Student: The target is a PTS sugar transporter from Levilactobacillus, possibly just one domain of it: MKTIGFPLYQSIPTTEQTDSLQRACQHYRGTAIIKINDVELDPLDPELGRELAQYEGQFVQIITDGPDEASLASTIHQELVAKKFCY

The starting binder is an antibody Fv: VH: EVQLQESGPSLVKPSQTLSLTCSVTGDSITNRPWSWIRKFPGNKLEYMGYIKNPRNAYYHPSLKSRISITRDTSKNQYYLQLNSVTTEDTATYYCASYYGYVWGAGTTVTVSS VL: DIVLTQSPATLSVTPGDSVSLSCRASQSVGRARHWYQQKSHESPRLLIKYVDILESGIPSRFSGSGSGTDFTLSINSVETEDFGMYFCQQHSILRTTFGGGTKLEIK

Backbone model:
Amino acid sequence: MKTIGFPLYQSIPTTEQTDSLQRACQHYRGTAIIKINDVELDPLDPELGRELAQYEGQFVQIITDGPDEASLASTIHQELVAKKFCY
Amino acid sequence: EVQLQESGPSLVKPSQTLSLTCSVTGDSITNRPWSWIRKFPGNKLEYMGYIKNPRNAYYHPSLKSRISITRDTSKNQYYLQLNSVTTEDTATYYCASYYGYVWGAGTTVTVSS
Amino acid sequence: DIVLTQSPATLSVTPGDSVSLSCRASQSVGRARHWYQQKSHESPRLLIKYVDILESGIPSRFSGSGSGTDFTLSINSVETEDFGMYFCQQHSILRTTFGGGTKLEIK
């Protein structure tokens, strides 16, 4: 199991498309969640970007499990950086 | 626009294997998880499981000993197999995108002698 | 397992009435809670996603609200095409459950 955590920006895009994140994650053998307190978001859900916008400025964790867990976590983080959700 | 269509037998005998096909148009089945959901007589819905890729499928715990969900990307189709059926497996079977954002038309399967 | 309890089981109304349908979860769940409409001889149709987000093409008379264990579908001024079954759904990663349904019927 791999966990990485970071804050979301105080202002993040409300209409940002996350299709490339979903497509990238679709090919991994492992599973992933994005956790914000007691809320779990699915990186494969097309609504991910809009749901993340509900939690501007909050601390999030990417939690992955499986044979490719480390690269999956890194891929999700890099996609969120590219889409301006975090640094 | 994504459309899903179920096909398969409408009658299956107890102890046999139920096999259904879902044909997907308007999207590639490699782009997201695809699921099977069934509706029993009396309007109870059960989420049966999904396929993400050949190495990652989820099955409802009550079904995991009898269920298999597979796909064929060249045909843009995915499949349900449910082994050792009983009359309690009589239901309308739907294919759906992931959690149920888009549903197929449904196919009614009766398990009877 | 997370059990969703819908109430009432049946709701008889006159077109023009405003109504609320209830869905209660057996434990606190996140925002991944949806409402579906299923009319006779049709497949389910997504109405509301993530508690309060109206699906594209759904009339604005439909709305959703709630938090924790309780969430609600509201229909402001029911129209004749609104009669049918309504299901709530929750999903957490690797688990999805549905409520037992509420039938909205003409009085």

How does it sit?

Tutor: Every structure and binding effect here is a computed estimate that experiments would need to confirm. Numbering is sequential along each chain; binder residues carry VH or VL, and unprefixed residues are the target's.

VH K52, VH N53 and VH N56 hydrogen-bond to the target backbone between C25 and G30, where a helix ends in a loop. At a second loop, VH Y98 and VH Y99 hydrogen-bond to D42, while VH Y101 and VL Y50 do so to D45. Nearby, VL K49 forms a salt bridge with E47, and VL R31 with E51. Each design is compared with its parent, the best so far.

Student: What is the expected binding outcome of VH K52M?

Tutor: Probably greatly diminished binding. This CDR-H2 lysine hydrogen-bonds to the backbone of C25, Y28 and G30 and rests against Q26 and L44. With methionine, no reliable binding arrangement emerges. Helix ends expose carbonyl oxygens, which plausibly suit lysine's charged tip, whereas methionine's side chain cannot donate hydrogen bonds.

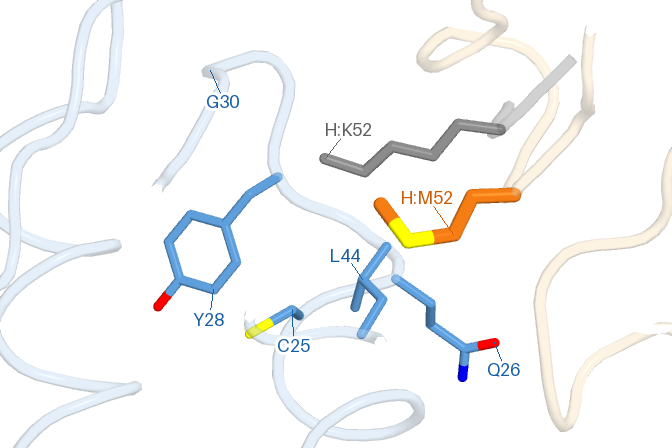
VH K52M, with the old side chain gray, the new one orange, and target C25, Q26, Y28, G30 and L44 blue. Each close-up shows one of several predicted models, with close polar atoms joined by dashes; some don't hold up in repeat predictions, and the text doesn't count them.

Student: If VH N53T and VH Y98H were made, would binding suffer?

Tutor: Yes, predicted binding suffers badly. In the parent, VH N53 bonds to the backbone of Q26 and Y28, while VH Y98, in CDR-H3, bonds to D42 and lies against L44. The new design cannot be placed with confidence. Histidine's shorter reach or threonine's branching could be responsible, but this pairing cannot separate them.

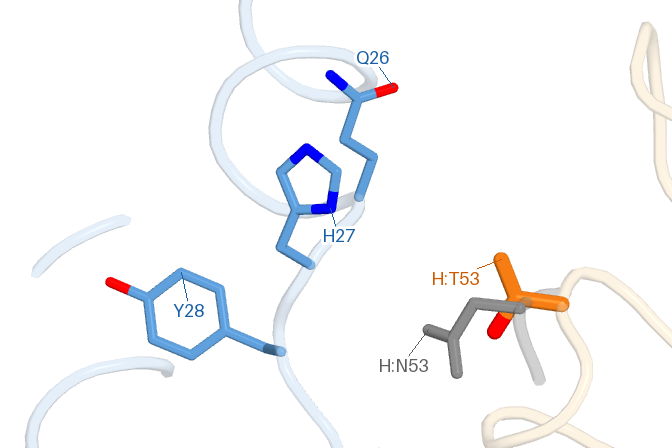
VH N53T beside target Q26, H27 and Y28.

Student: Would VH Y98F with VL Y50D be a gain or a loss?

Tutor: A large predicted loss, with no dependable pose. Phenylalanine lacks the hydroxyl that bonds to D42. In CDR-L2, aspartate puts a negative charge where tyrosine touches D45, E47 and E51, so repulsion is plausible. Either replacement, or both, could do the damage.

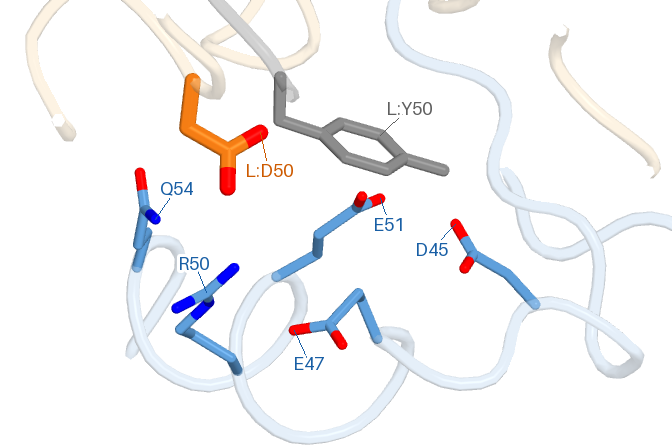
VL Y50D with target D45, E47, R50, E51 and Q54.

Student: Is the VL G30S version a better binder than the parent?

Tutor: No, it is predicted to be far poorer. This CDR-L1 glycine has no consistent target contact, and the serine version's placement is uncertain, so contacts do not explain the result. Glycine may permit a loop shape that serine disfavors.

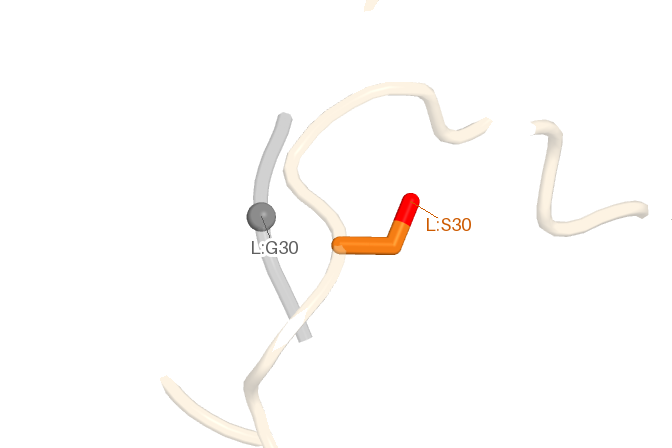
VL G30S laid onto the parent's pose, with no target residue close enough to draw.

Student: What should I expect from VH Y99L with VL I93A?

Tutor: Probably improved binding, and this becomes the parent. VH L99 packs against D45 where the tyrosine bonded to D42. In CDR-L3, VL A93 gives up isoleucine's packing against I33 and D42 and only grazes E40. Elsewhere, VH R32 gains a hydrogen bond to Q22 and VH Y101 meets E47, while VH N53 loses its bond to Y28 and VH R55 leaves R29. Smaller side chains may let the binder settle differently, though neither earns the credit alone.

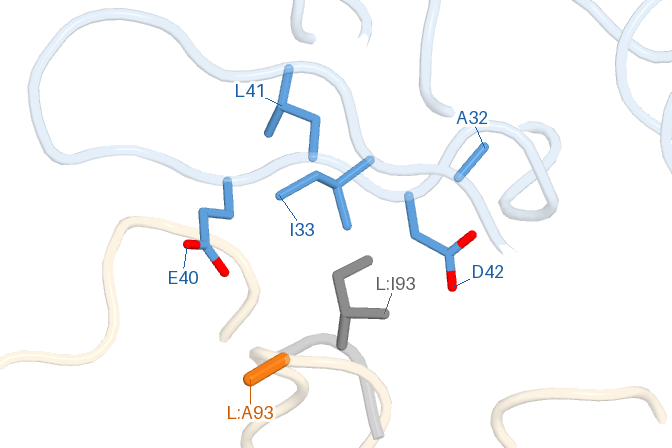
VL I93A with target A32, I33, E40, L41 and D42.

Student: Would binding suffer if VH K52M were made in this parent?

Tutor: Yes, severely, by the prediction. The lysine still bonds to the backbone of Y28 and G30, and methionine again yields no trustworthy pose. That reinforces the case for a hydrogen-bond donor here.

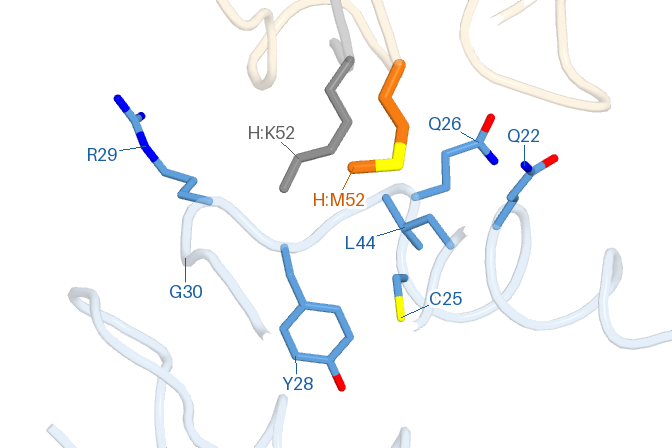
VH K52M among target Q22, C25, Q26, Y28, R29, G30 and L44.

Student: Would VL A32S be a gain or a loss?

Tutor: Neither one, as computed, so the parent stays. The CDR-L1 alanine makes no lasting contact, and serine merely brushes E40. VH Y58 picks up contacts with R29 and T31, and VH N53 a backbone bond with Q26, without evident benefit. The added hydroxyl seems simply tolerated.

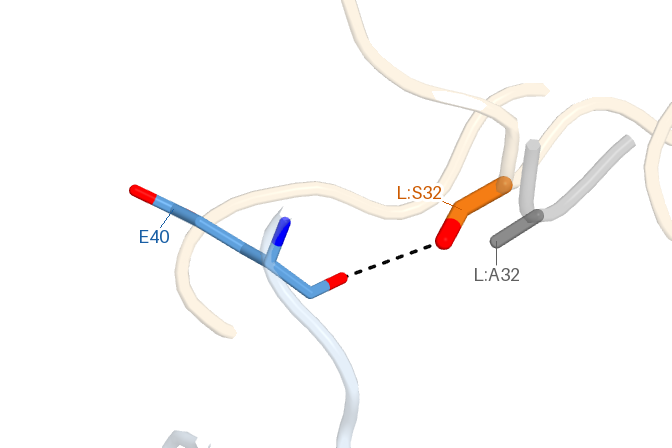
VL A32S near target E40.

Student: Does the version with VH Y58V and VL G30S bind better than the parent?

Tutor: No, it is expected to be a poorer binder. Neither tyrosine nor valine at this CDR-H2 position holds a steady contact, and VL S30 only skims V39 and E40. VH P33 gains packing against Q22, while VL L94 loses it against T31. The serine is suspect, given its earlier result, but valine may contribute.

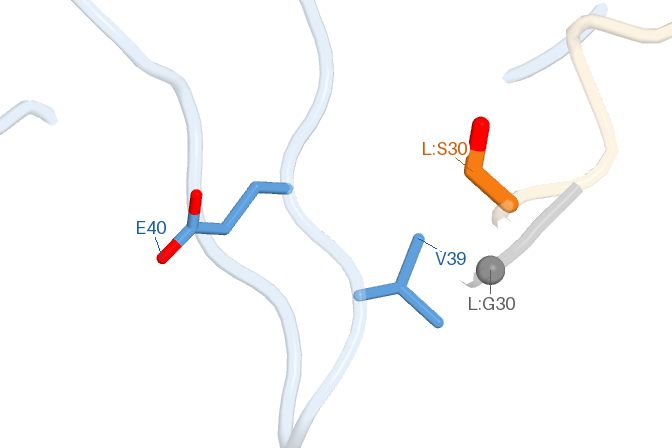
VL G30S near target V39 and E40.

Student: What is the expected outcome of VH P33T with VL R31T?

Tutor: Probably much weaker binding. The CDR-H1 proline rests against L44, and the CDR-L1 arginine forms a salt bridge with E51. With both threonines, no convincing pose appears. Losing proline's rigidity or arginine's reach and charge could each matter.

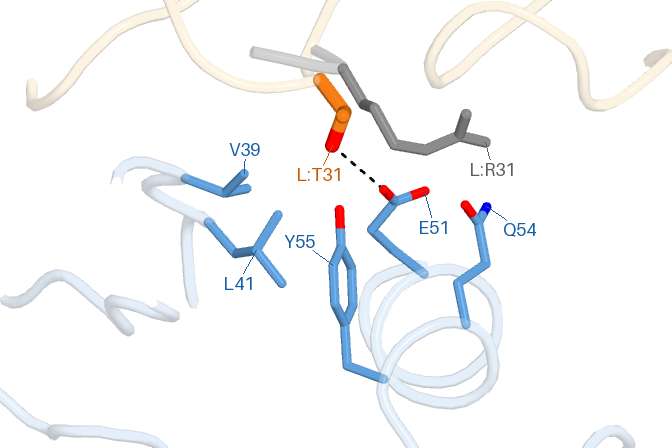
VL R31T with target V39, L41, E51, Q54 and Y55.

Student: If VH L99H were made, would binding suffer?

Tutor: Yes, modelled binding falls sharply. Leucine packs against D45, whereas the histidine design has no clear placement. Nearby acids might seem to invite a polar ring, but both tyrosine and histidine belong to designs that trail the leucine one. Shape may matter more here than hydrogen bonding.

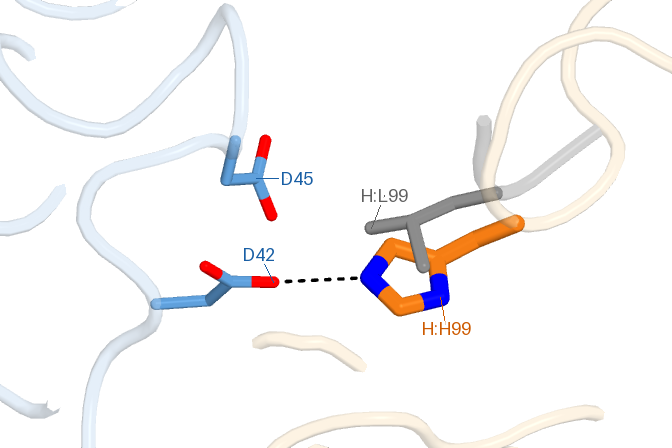
VH L99H beside target D42 and D45.

Student: Is VH N53S a gain or a loss?

Tutor: Neither, in the prediction, and it is not carried forward. In this parent the asparagine only lightly touches Q26 and Y28, and serine just reaches Q26, so there is perhaps little to lose. Around it, VH N56 switches its bond from the backbone of R29 to that of Y28, VH Y58 engages R29 and T31, and VH R32 loses packing against Q22.

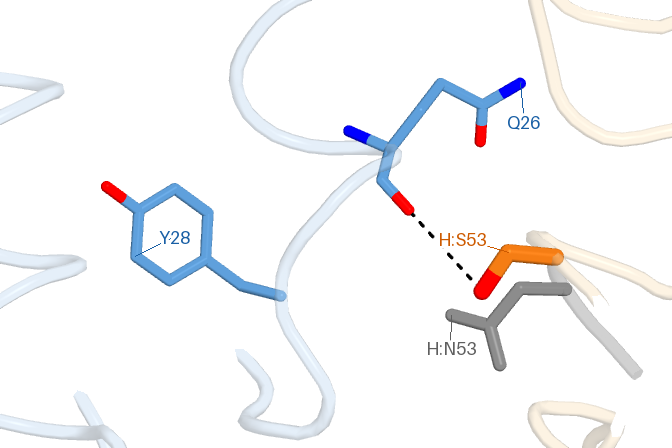
VH N53S beside target Q26 and Y28.

Student: Is the VL Y50L version a better binder than the parent?

Tutor: Yes, it is the better binder as modelled, and becomes the parent. Tyrosine bonds to D45 and lies against D45, E47 and E51; leucine instead packs against E47 and R50. It may fit the hydrocarbon stems of those charged side chains without adding charge, as aspartate would. VH N53 regains its bond to the Y28 backbone. VL R31 trades its E51 salt bridge for packing against Q54, so that bridge appears dispensable.

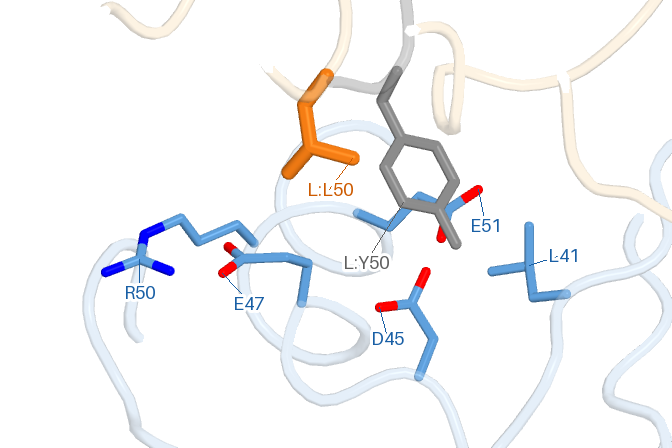
VL Y50L with target L41, D45, E47, R50 and E51.

Student: What outcome is expected for VH Y98F alone?

Tutor: Probably greatly diminished binding. Tyrosine bonds to D42 and packs against D42 and L44. Phenylalanine keeps the ring, yet no reliable pose remains. Since only the hydroxyl is removed, its bond to the D42 carboxylate looks important. That could also help explain both earlier designs that replace this tyrosine.

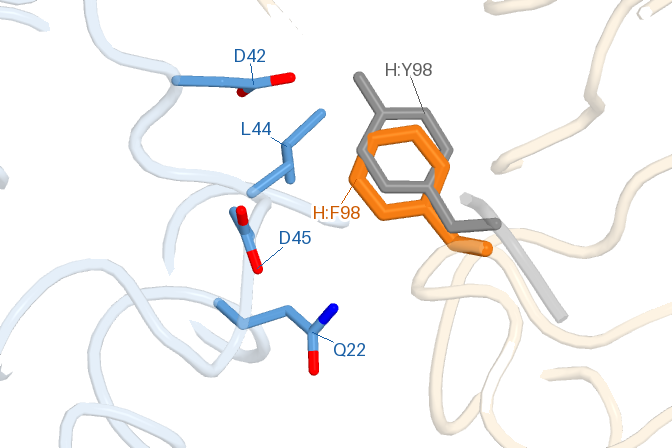
VH Y98F laid onto the parent's pose, with target Q22, D42, L44 and D45.

Student: If VH N56A were made, would binding suffer?

Tutor: No, predicted binding actually improves, making this the parent. The CDR-H2 asparagine packs against R29 and bonds to its backbone, while alanine scarcely touches Y28 and R29. VH Y58 now bonds to the R29 backbone, so the smaller residue may make room for its neighbor. That bond also appears in designs with no predicted gain, however, so it is at most a partial explanation.

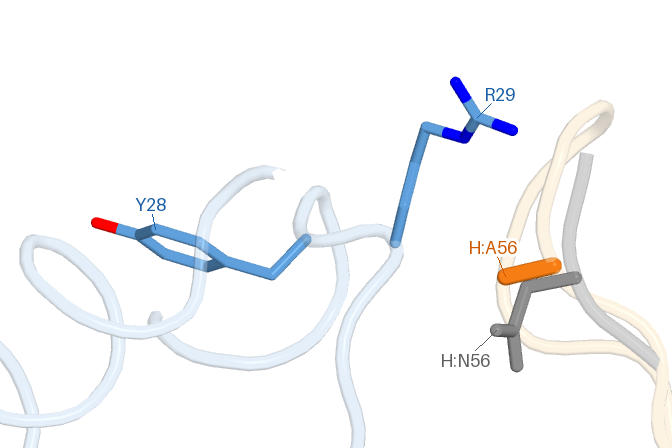
VH N56A beside target Y28 and R29.

Student: Would VH K52M with VL A32S be a gain or a loss?

Tutor: A predicted loss. Methionine packs against C25, Q26 and L44 and keeps the main-chain bond to Q26, but lysine's bonds to Y28 and G30 disappear. VL S32 bonds to D45 and, through its backbone, to E51, both of which alanine only grazes. VH N53 gains packing against Q26, while VH R32 loses its bond to Q26, VH P33 leaves L44 and VL L94 leaves I33. The new contacts apparently cannot make up for the missing lysine.

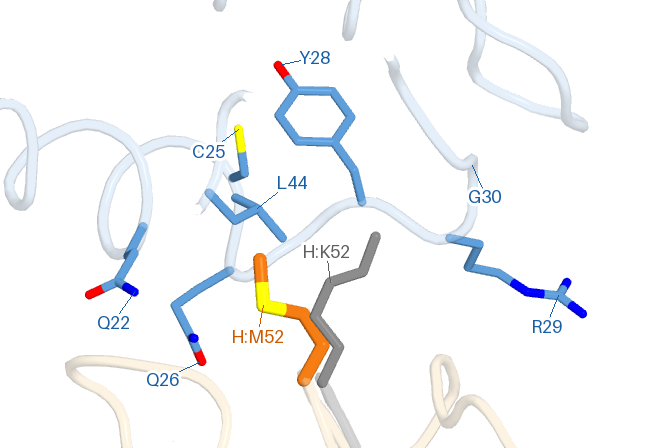
VH K52M with target Q22, C25, Q26, Y28, R29, G30 and L44.

Student: Which design is best overall?

Tutor: The one carrying VH N56A, VH Y99L, VL Y50L and VL I93A. It has a confidently modelled interface and is predicted to bind far better than the start: VH: EVQLQESGPSLVKPSQTLSLTCSVTGDSITNRPWSWIRKFPGNKLEYMGYIKNPRAAYYHPSLKSRISITRDTSKNQYYLQLNSVTTEDTATYYCASYLGYVWGAGTTVTVSS VL: DIVLTQSPATLSVTPGDSVSLSCRASQSVGRARHWYQQKSHESPRLLIKLVDILESGIPSRFSGSGSGTDFTLSINSVETEDFGMYFCQQHSALRTTFGGGTKLEIK

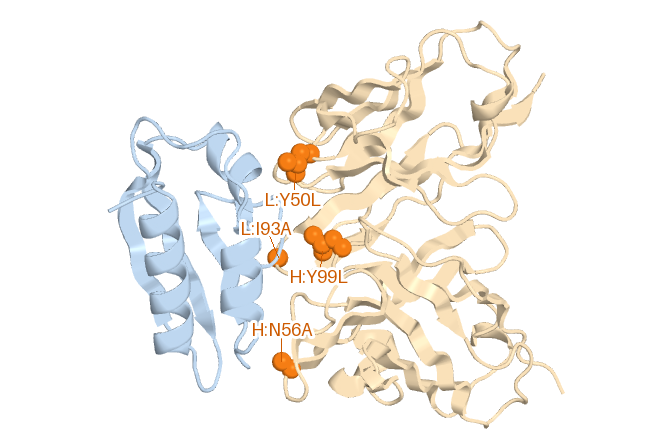
The whole final complex, with the target pale blue, the binder pale orange and the side chains that differ from the start as orange spheres.

Student: So what does this target want from a binder?

Tutor: The predictions most clearly favor two hydrogen-bond donors: VH K52 for the backbone at Y28 and G30, and VH Y98 for D42. In the final model, VH N53 and VH Y58 also bond to that backbone stretch, VH R32 to Q22, VL H91 to D42 and VH Y101 to D45, while VL K49 pairs with E47.

Around those polar contacts, they favor modest nonpolar side chains: VL L50 against E47 and R50, VH A56 beside R29, and VH L99 against D45, introduced together with VL A93. They disfavor removing either key donor, putting histidine in place of VH L99, or changing VL G30 to serine. On the weaker evidence of paired replacements, they also discourage an acid in place of VL L50, or threonines in place of both VH P33 and VL R31.